Designing a minibinder against shikimate kinase from Flavobacteriales

A phenylalanine on a surface helix of shikimate kinase from Flavobacteriales is the most distinctive residue of the site considered here, with both aliphatic and charged side chains around it. The starting design against this target is a three-helix minibinder of 70 residues. All structures and effects described below are computed predictions, plausible but not verified by measurement.

Target sequence: MGMKTWYLWGYMGSGKSSLGRAVARKHELEFQDLDELIVRESGLSVSDFIDQKGELSFRKLERQLLIEHEGFEGILSCGGGTPCYYDNADWMVEHGQTIYLSASVGWLHQRLAASRARGTKRPLLSGVADDDLAEFIAKHLFERLPFYQKAAHKIAVDKNSSDQVVAMLAELIQTK

Starting design: MDIDYEEFLKYFRLWDEDTEEGRVMRKVFRKAFKKLYELDKKGKGDDDESFRKLYQEFYDDFKKVFKKLQ

Predicted starting complex, target first:
Amino acid sequence: MGMKTWYLWGYMGSGKSSLGRAVARKHELEFQDLDELIVRESGLSVSDFIDQKGELSFRKLERQLLIEHEGFEGILSCGGGTPCYYDNADWMVEHGQTIYLSASVGWLHQRLAASRARGTKRPLLSGVADDDLAEFIAKHLFERLPFYQKAAHKIAVDKNSSDQVVAMLAELIQTK
Amino acid sequence: MDIDYEEFLKYFRLWDEDTEEGRVMRKVFRKAFKKLYELDKKGKGDDDESFRKLYQEFYDDFKKVFKKLQ
Repeated sequence: MGMKTWYLWGYMGSGKSSLGRAVARKHELEFQDLDELIVRESGLSVSDFIDQKGELSFRKLERQLLIEHEGFEGILSCGGGTPCYYDNADWMVEHGQTIYLSASVGWLHQRLAASRARGTKRPLLSGVADDDLAEFIAKHLFERLPFYQKAAHKIAVDKNSSDQVVAMLAELIQTK
Repeated sequence: MDIDYEEFLKYFRLWDEDTEEGRVMRKVFRKAFKKLYELDKKGKGDDDESFRKLYQEFYDDFKKVFKKLQ
């Protein structure tokens, strides 16, 4: 009996890829990151892709690669926007198991401000001033919440340590 | 929640518009954001029930004010 595809959803800064890799490594599961698949296919970073080819082209390639990975046995970390375009959220619910890694606006703001200070580029945050970042995250999360709420499972990453979240993910994957 | 998300998401496009509709959207949202900030101070920013009530209030407030602009 093969493992289902486990899709990780969550806003940027929630730790989808780092937590997903940690679970996969600890429990000898396969792991893929959808943004990395896009980079591999296109030869461009996410930022460069959007700058050069536009967001519409990015979302089309994103959906193409998502659908092409139907039947993947393991954990697939999605981009923050992946569930929010086309019928992607509904498609993932139909074809696998979905987990929303949730966090408060304040928690996300703290992490994204820190990563910006370290020089991390995030295309969706370009042009957003530091003073406006918390409000932008709040608005953006409100806009995306209807899609994230479609996930079959929810784990709060802001109320649990990374080790606790890894254990919760493993428990969920092993019992479902 | 009693929200027509498909309809409501179309209204998020108003955010950047220099129109009365855009100003209403930003004003109603900033009221919700202020309440969210207070929840965060109490450690309840991601409490599901509190957040759902706040989101529903934002939706209801927006629809009420937007309807008056017709």

At the outset, the target's Phe142 is surrounded by the binder's Phe12, Phe29, Phe51, Leu54, Tyr55 and Phe58, drawn from all three helices. Further out, the binder's Arg30 and Asp48 form salt bridges with the target's Glu135 and Lys154, respectively. Each trial makes one or more swaps in the parent, meaning the best design so far, and is judged against it. Throughout, residues numbered above 100 belong to the target and the others to the binder.

The first trial, Ala32Pro, is expected to weaken the complex with the target severely. Ala32 lies in the binder's second helix and only grazes the target's Phe142, yet with proline there the binder cannot be placed reliably on the target. Proline lacks the amide hydrogen needed for helical hydrogen bonding, so it probably distorts a helix that carries much of the interface.

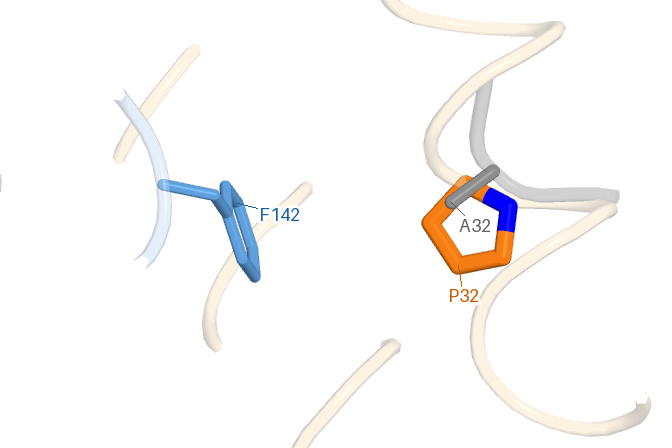
Ala32Pro beside the target's Phe142, with the old side chain in gray, the new one in orange and the target residue in blue. Here and below, any dashes link polar atoms that lie close in one sampled model; the discussion ignores those that don't recur across predictions.

Relative to the parent, Val65Ala is predicted to strengthen the association with the target. Position 65 is in the third helix, where neither valine nor alanine makes lasting contact with the target, so the contacts do not explain the gain. Alanine's greater preference for helices may contribute. The swap is carried forward.

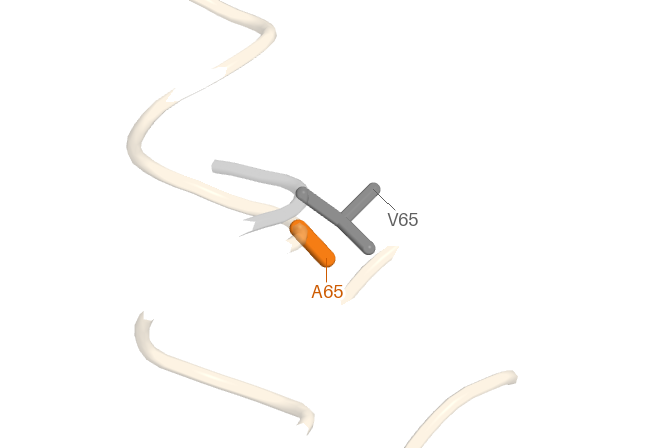
Val65Ala, with no target residue near enough to be drawn.

Swapping in Phe12Leu is expected to leave the design a much weaker binder. From the first helix, Phe12 rests against the target's Lys139, Phe142 and Glu143, whereas leucine reaches only Glu143. Hydrophobicity alone thus seems insufficient: the broad ring can probably cover both the target's phenylalanine and the aliphatic stem of its lysine in a way that leucine cannot. Phe12 stays.

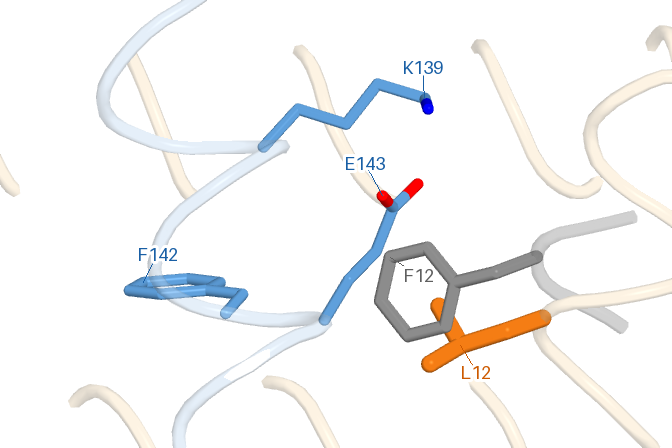
Phe12Leu with the target's Lys139, Phe142 and Glu143.

One would expect the Leu36Phe variant to bind the target far more weakly than the parent does. Leu36, in the second helix, touches the target's Val105 and Phe142, and the variant has no dependable modelled arrangement on the target. A likely reason is that the space between these residues is too confined for a rigid aromatic ring. The leucine is retained.

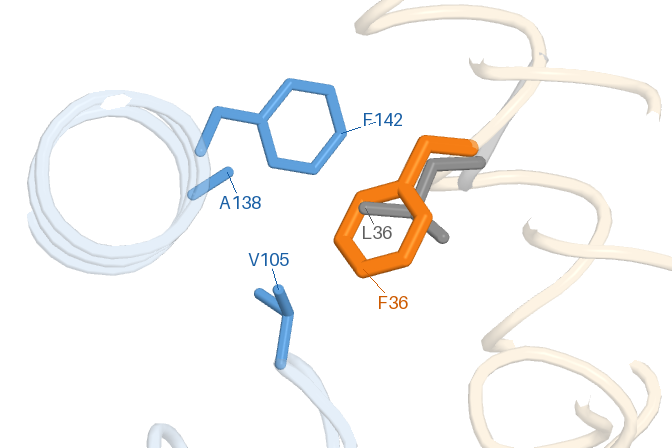
Leu36Phe, superimposed on the parent's pose, with the target's Val105, Ala138 and Phe142.

For the Trp15Glu/Phe29Asp/Gly45Ile variant, predicted binding deteriorates sharply. In the parent, Trp15 of the first helix lies against the target's Lys139, Phe29 of the second covers Ala138, Lys139 and Phe142, and the loop residue Gly45 just brushes Ser104. No credible complex emerges for the variant. Replacing aromatic surface with carboxylates that are costly to bury could account for this, as could the loss of a flexible glycine, but the effects cannot be separated. None of the swaps is kept.

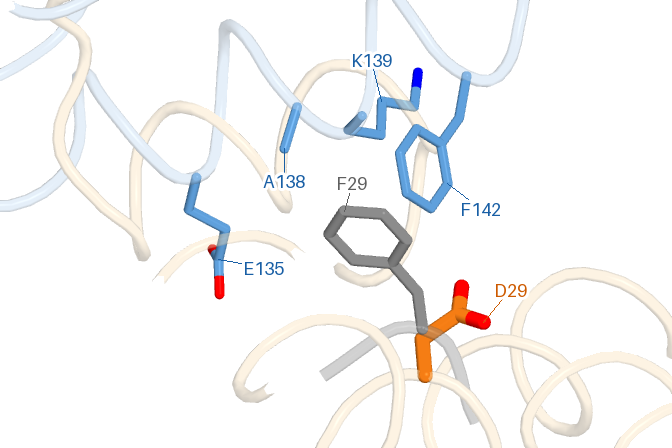
Phe29Asp, superimposed on the parent's pose, with the target's Glu135, Ala138, Lys139 and Phe142.

Asp46Ser is expected to strengthen the complex. Asp46, in the loop between the second and third helices, contacts the target's Lys159 but holds its negative charge close to that of Asp158. Serine keeps the backbone hydrogen bond to Lys159 and adds hydrogen bonds to Ser104 and Asp158, while elsewhere the binder's Leu9 gains contact with Pro146. The benefit plausibly comes from exchanging a repulsion for a small, neutral hydrogen bond donor. Ser46 joins the parent.

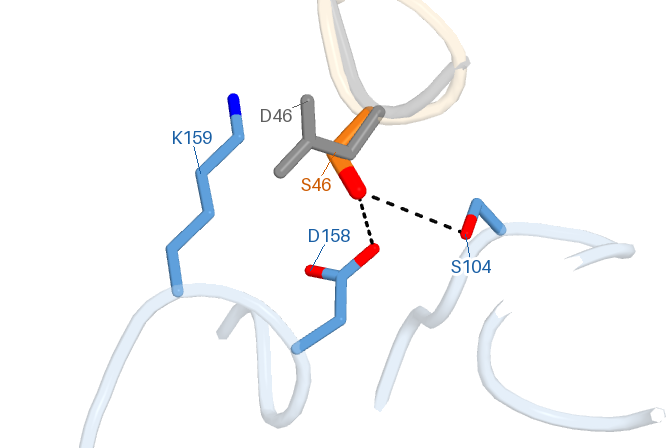
Asp46Ser with the target's Ser104, Asp158 and Lys159.

Compared with this parent, Leu9Phe weakens the modelled association. Both side chains reach from the first helix to the target's Glu143, Pro146 and Phe147, so the contacts offer no clear explanation. The ring may simply fit this surface less comfortably than leucine, which remains in place.

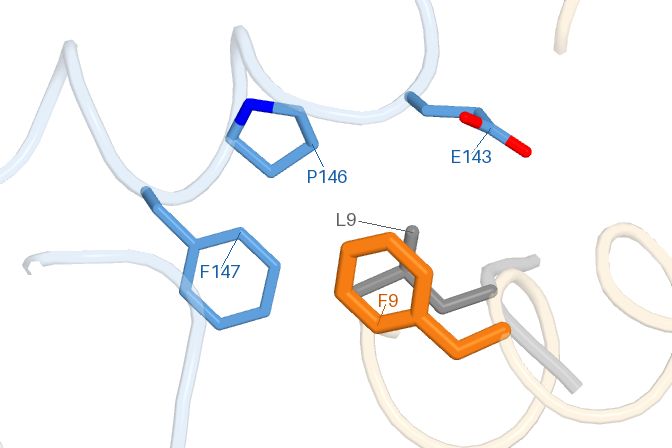
Leu9Phe with the target's Glu143, Pro146 and Phe147.

Introducing Phe8Tyr/Tyr37Met/Tyr55Ile is predicted to make the design a stronger binder. In the third helix, Ile55 preserves the packing of Tyr55 against the target's Phe142 and Leu145 but gives up its hydrogen bond to the Phe142 backbone. Tyr8 now supplies such a bond from the first helix and also touches Phe142 and Pro146, where Phe8 had no stable contact. In the second helix, Met37 reaches Val105, whereas Tyr37 did not steadily engage the target.

The surrounding contacts shift too. The binder's Arg30 settles against Glu135, Asp40 hydrogen bonds to the backbone of Gly106, and Ser46 packs against Ser104, although Leu9 leaves Pro146 and Ser46 loses its backbone bond to Lys159. The hydroxyl's role appears to pass from one helix to another, but no single swap can be credited with the gain. All three are carried forward.

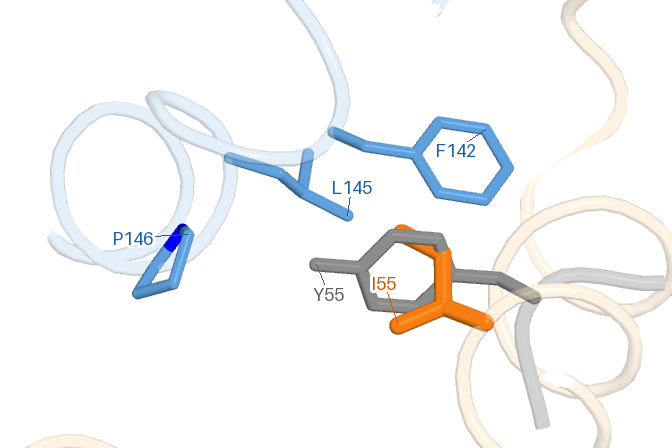
Tyr55Ile with the target's Phe142, Leu145 and Pro146.

The Phe12Arg variant would be expected to bind much more weakly than its parent. Like leucine, arginine retains contact with the target's Glu143 and loses Lys139 and Phe142. The binder's Trp15 also parts from Glu135, and Leu54 from Phe142. A new salt bridge between the binder's Asp16 and Lys139 apparently cannot make up for the lost packing, and the swap is discarded.

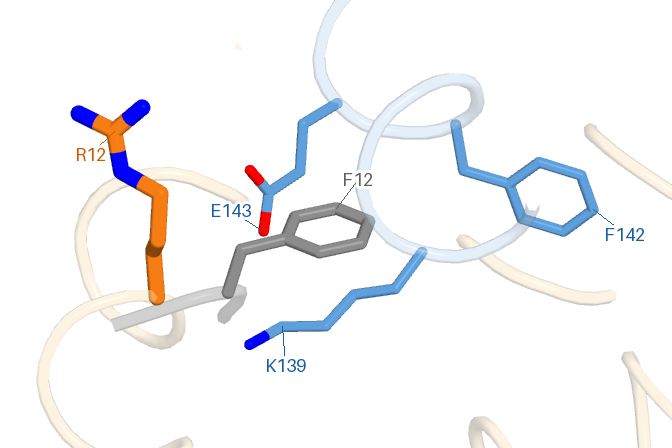
Phe12Arg with the target's Lys139, Phe142 and Glu143.

With Phe29Arg, computed binding falls off steeply. The ring that lay across the target's Ala138, Lys139 and Phe142 is gone, and the variant finds no well-defined position on the target. Arginine would bring a positive charge into a largely nonpolar contact beside a lysine, which probably explains the loss. Because this swap is made alone, it shows that position 29 is sensitive in its own right. Phe29 stays.

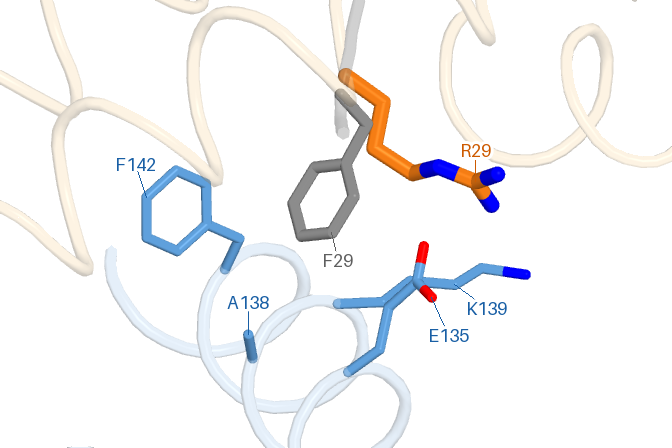
Phe29Arg, superimposed on the parent's pose, with the target's Glu135, Ala138, Lys139 and Phe142.

Leu36Val is expected to leave the strength of the complex essentially unchanged. Valine still touches the target's Val105 and Phe142, and the binder's Ala32 gains contact with Phe142 as Leu54 loses it. Taken with Leu36Phe, this suggests that the position accepts a smaller aliphatic side chain much more readily than a larger aromatic one. With no clear gain, the parent keeps leucine.

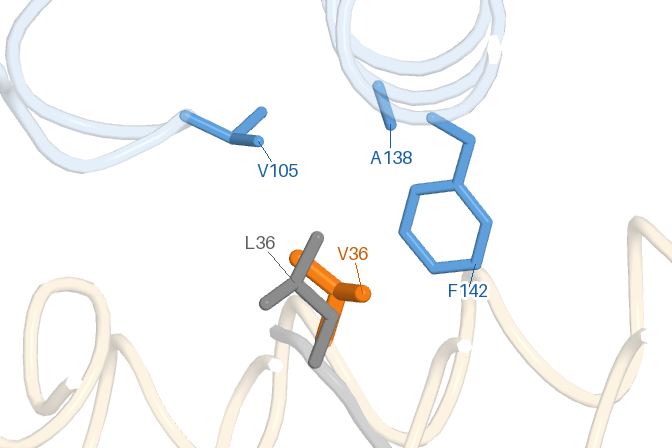
Leu36Val with the target's Val105, Ala138 and Phe142.

Relative to the parent, Phe33His scarcely alters the predicted association. Phe33, in the second helix, lies over the target's Ala134, Glu135 and Ala138, and histidine keeps all but Ala134. Elsewhere the binder's Met1 meets Pro146, Ala32 meets Phe142 and Ser46 meets Ala103, while Leu9 loses Glu143. A smaller, more polar ring seems adequate here, perhaps because it lies toward the rim of the site, but the swap is not adopted.

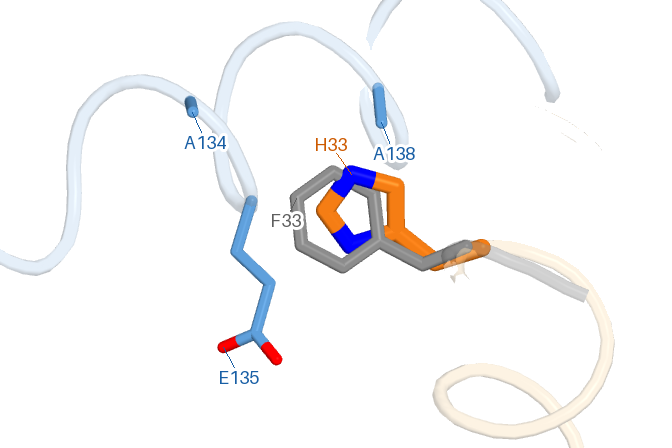
Phe33His with the target's Ala134, Glu135 and Ala138.

One would expect Phe29Tyr/Asp40Thr/Phe58Tyr to bind far less tightly than the parent. Phe29 and the third helix's Phe58 both press on the target's Phe142 in the parent, and Asp40, in the second helix, hydrogen bonds to the Gly106 backbone. The variant's placement is too uncertain for contacts to be assigned. Hydroxyls buried without partners near Phe142 are a possible cause, and so is disruption of the Asp40 bond. The trial does not distinguish between them, and the parent stands.

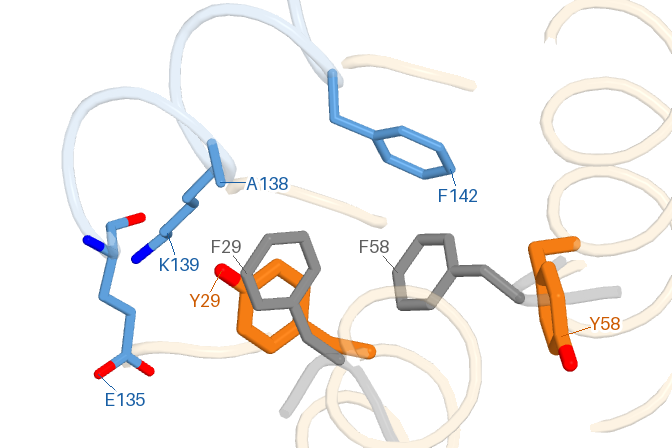
Phe29Tyr and Phe58Tyr, superimposed on the parent's pose, with the target's Glu135, Ala138, Lys139 and Phe142.

For the Phe12Asn variant, binding is predicted to deteriorate greatly. Asparagine touches and hydrogen bonds to the target's Glu143 but reaches neither Lys139 nor Phe142. The binder's nearby Tyr8 also loses its hydrogen bond to the Phe142 backbone and its packing against Phe142 and Pro146. Aliphatic, charged and neutral polar replacements at position 12 all forfeit the same contacts, which points to a need for the ring. Phe12 is again retained.

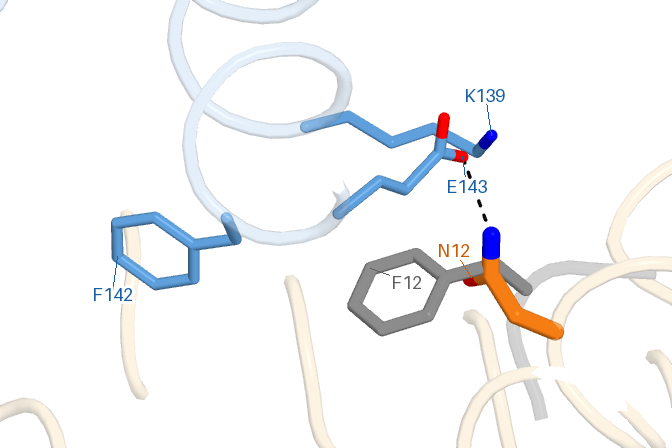
Phe12Asn with the target's Lys139, Phe142 and Glu143.

Phe51Trp is expected to strengthen the complex. Phe51, in the third helix, contacts the target's Phe142 and Leu145, and tryptophan keeps both while extending to Val105 and Leu141. The larger indole probably fills hydrophobic space that phenylalanine leaves open. Elsewhere the binder's Ala32 gains Phe142, and Ser46 shifts its packing from Ser104 to Ala103 and makes a backbone hydrogen bond to Lys154, while Tyr8 loses Pro146 and Leu9 loses Glu143. The swap is kept.

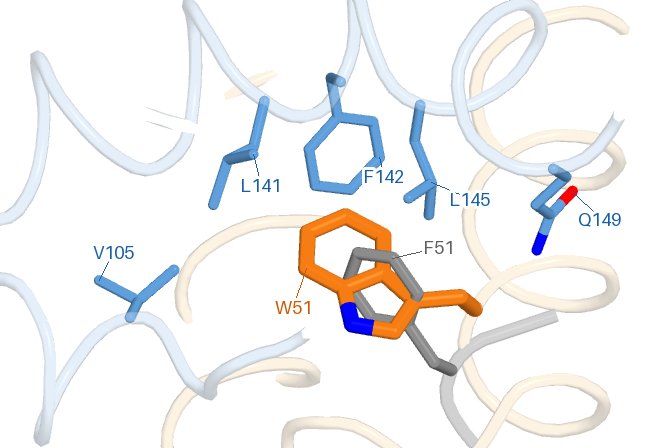
Phe51Trp with the target's Val105, Leu141, Phe142, Leu145 and Gln149.

The best design overall is therefore Phe8Tyr/Tyr37Met/Asp46Ser/Phe51Trp/Tyr55Ile/Val65Ala. It is predicted to bind far better than the starting design, and its interface is modelled with confidence.

Final design: MDIDYEEYLKYFRLWDEDTEEGRVMRKVFRKAFKKLMELDKKGKGSDDESWRKLIQEFYDDFKKAFKKLQ

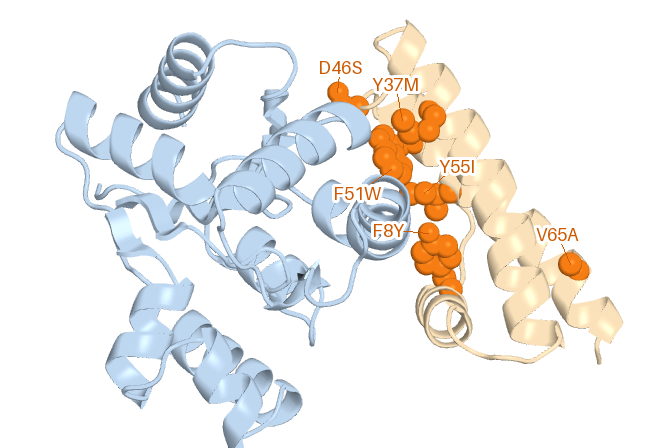
The whole final complex, with the target in pale blue, the binder in pale orange and the side chains that differ from the start as orange spheres.

For this target, the predictions favor a binder that encloses Phe142 in nonpolar side chains. The binder's Phe12 and Phe29 are central, each spanning the target's Lys139 and Phe142, and Ala32, Leu54, Ile55 and Phe58 add to the enclosure. Tryptophan is favored at position 51, where it reaches Val105 and Leu141, and leucine or valine at position 36. Tyr8, which bonds to the Phe142 backbone, is supported as part of a set with Met37 and Ile55. At the rim, position 33 accepts phenylalanine or histidine, position 46 prefers a small, neutral hydrogen bond donor, and the salt bridges of Arg30 and Asp48 persist, though no trial tests them. The predictions argue against giving up the ring at position 12, introducing arginine at 29, putting phenylalanine at 9 or 36, interrupting the second helix with proline, and setting a carboxylate beside the target's Asp158.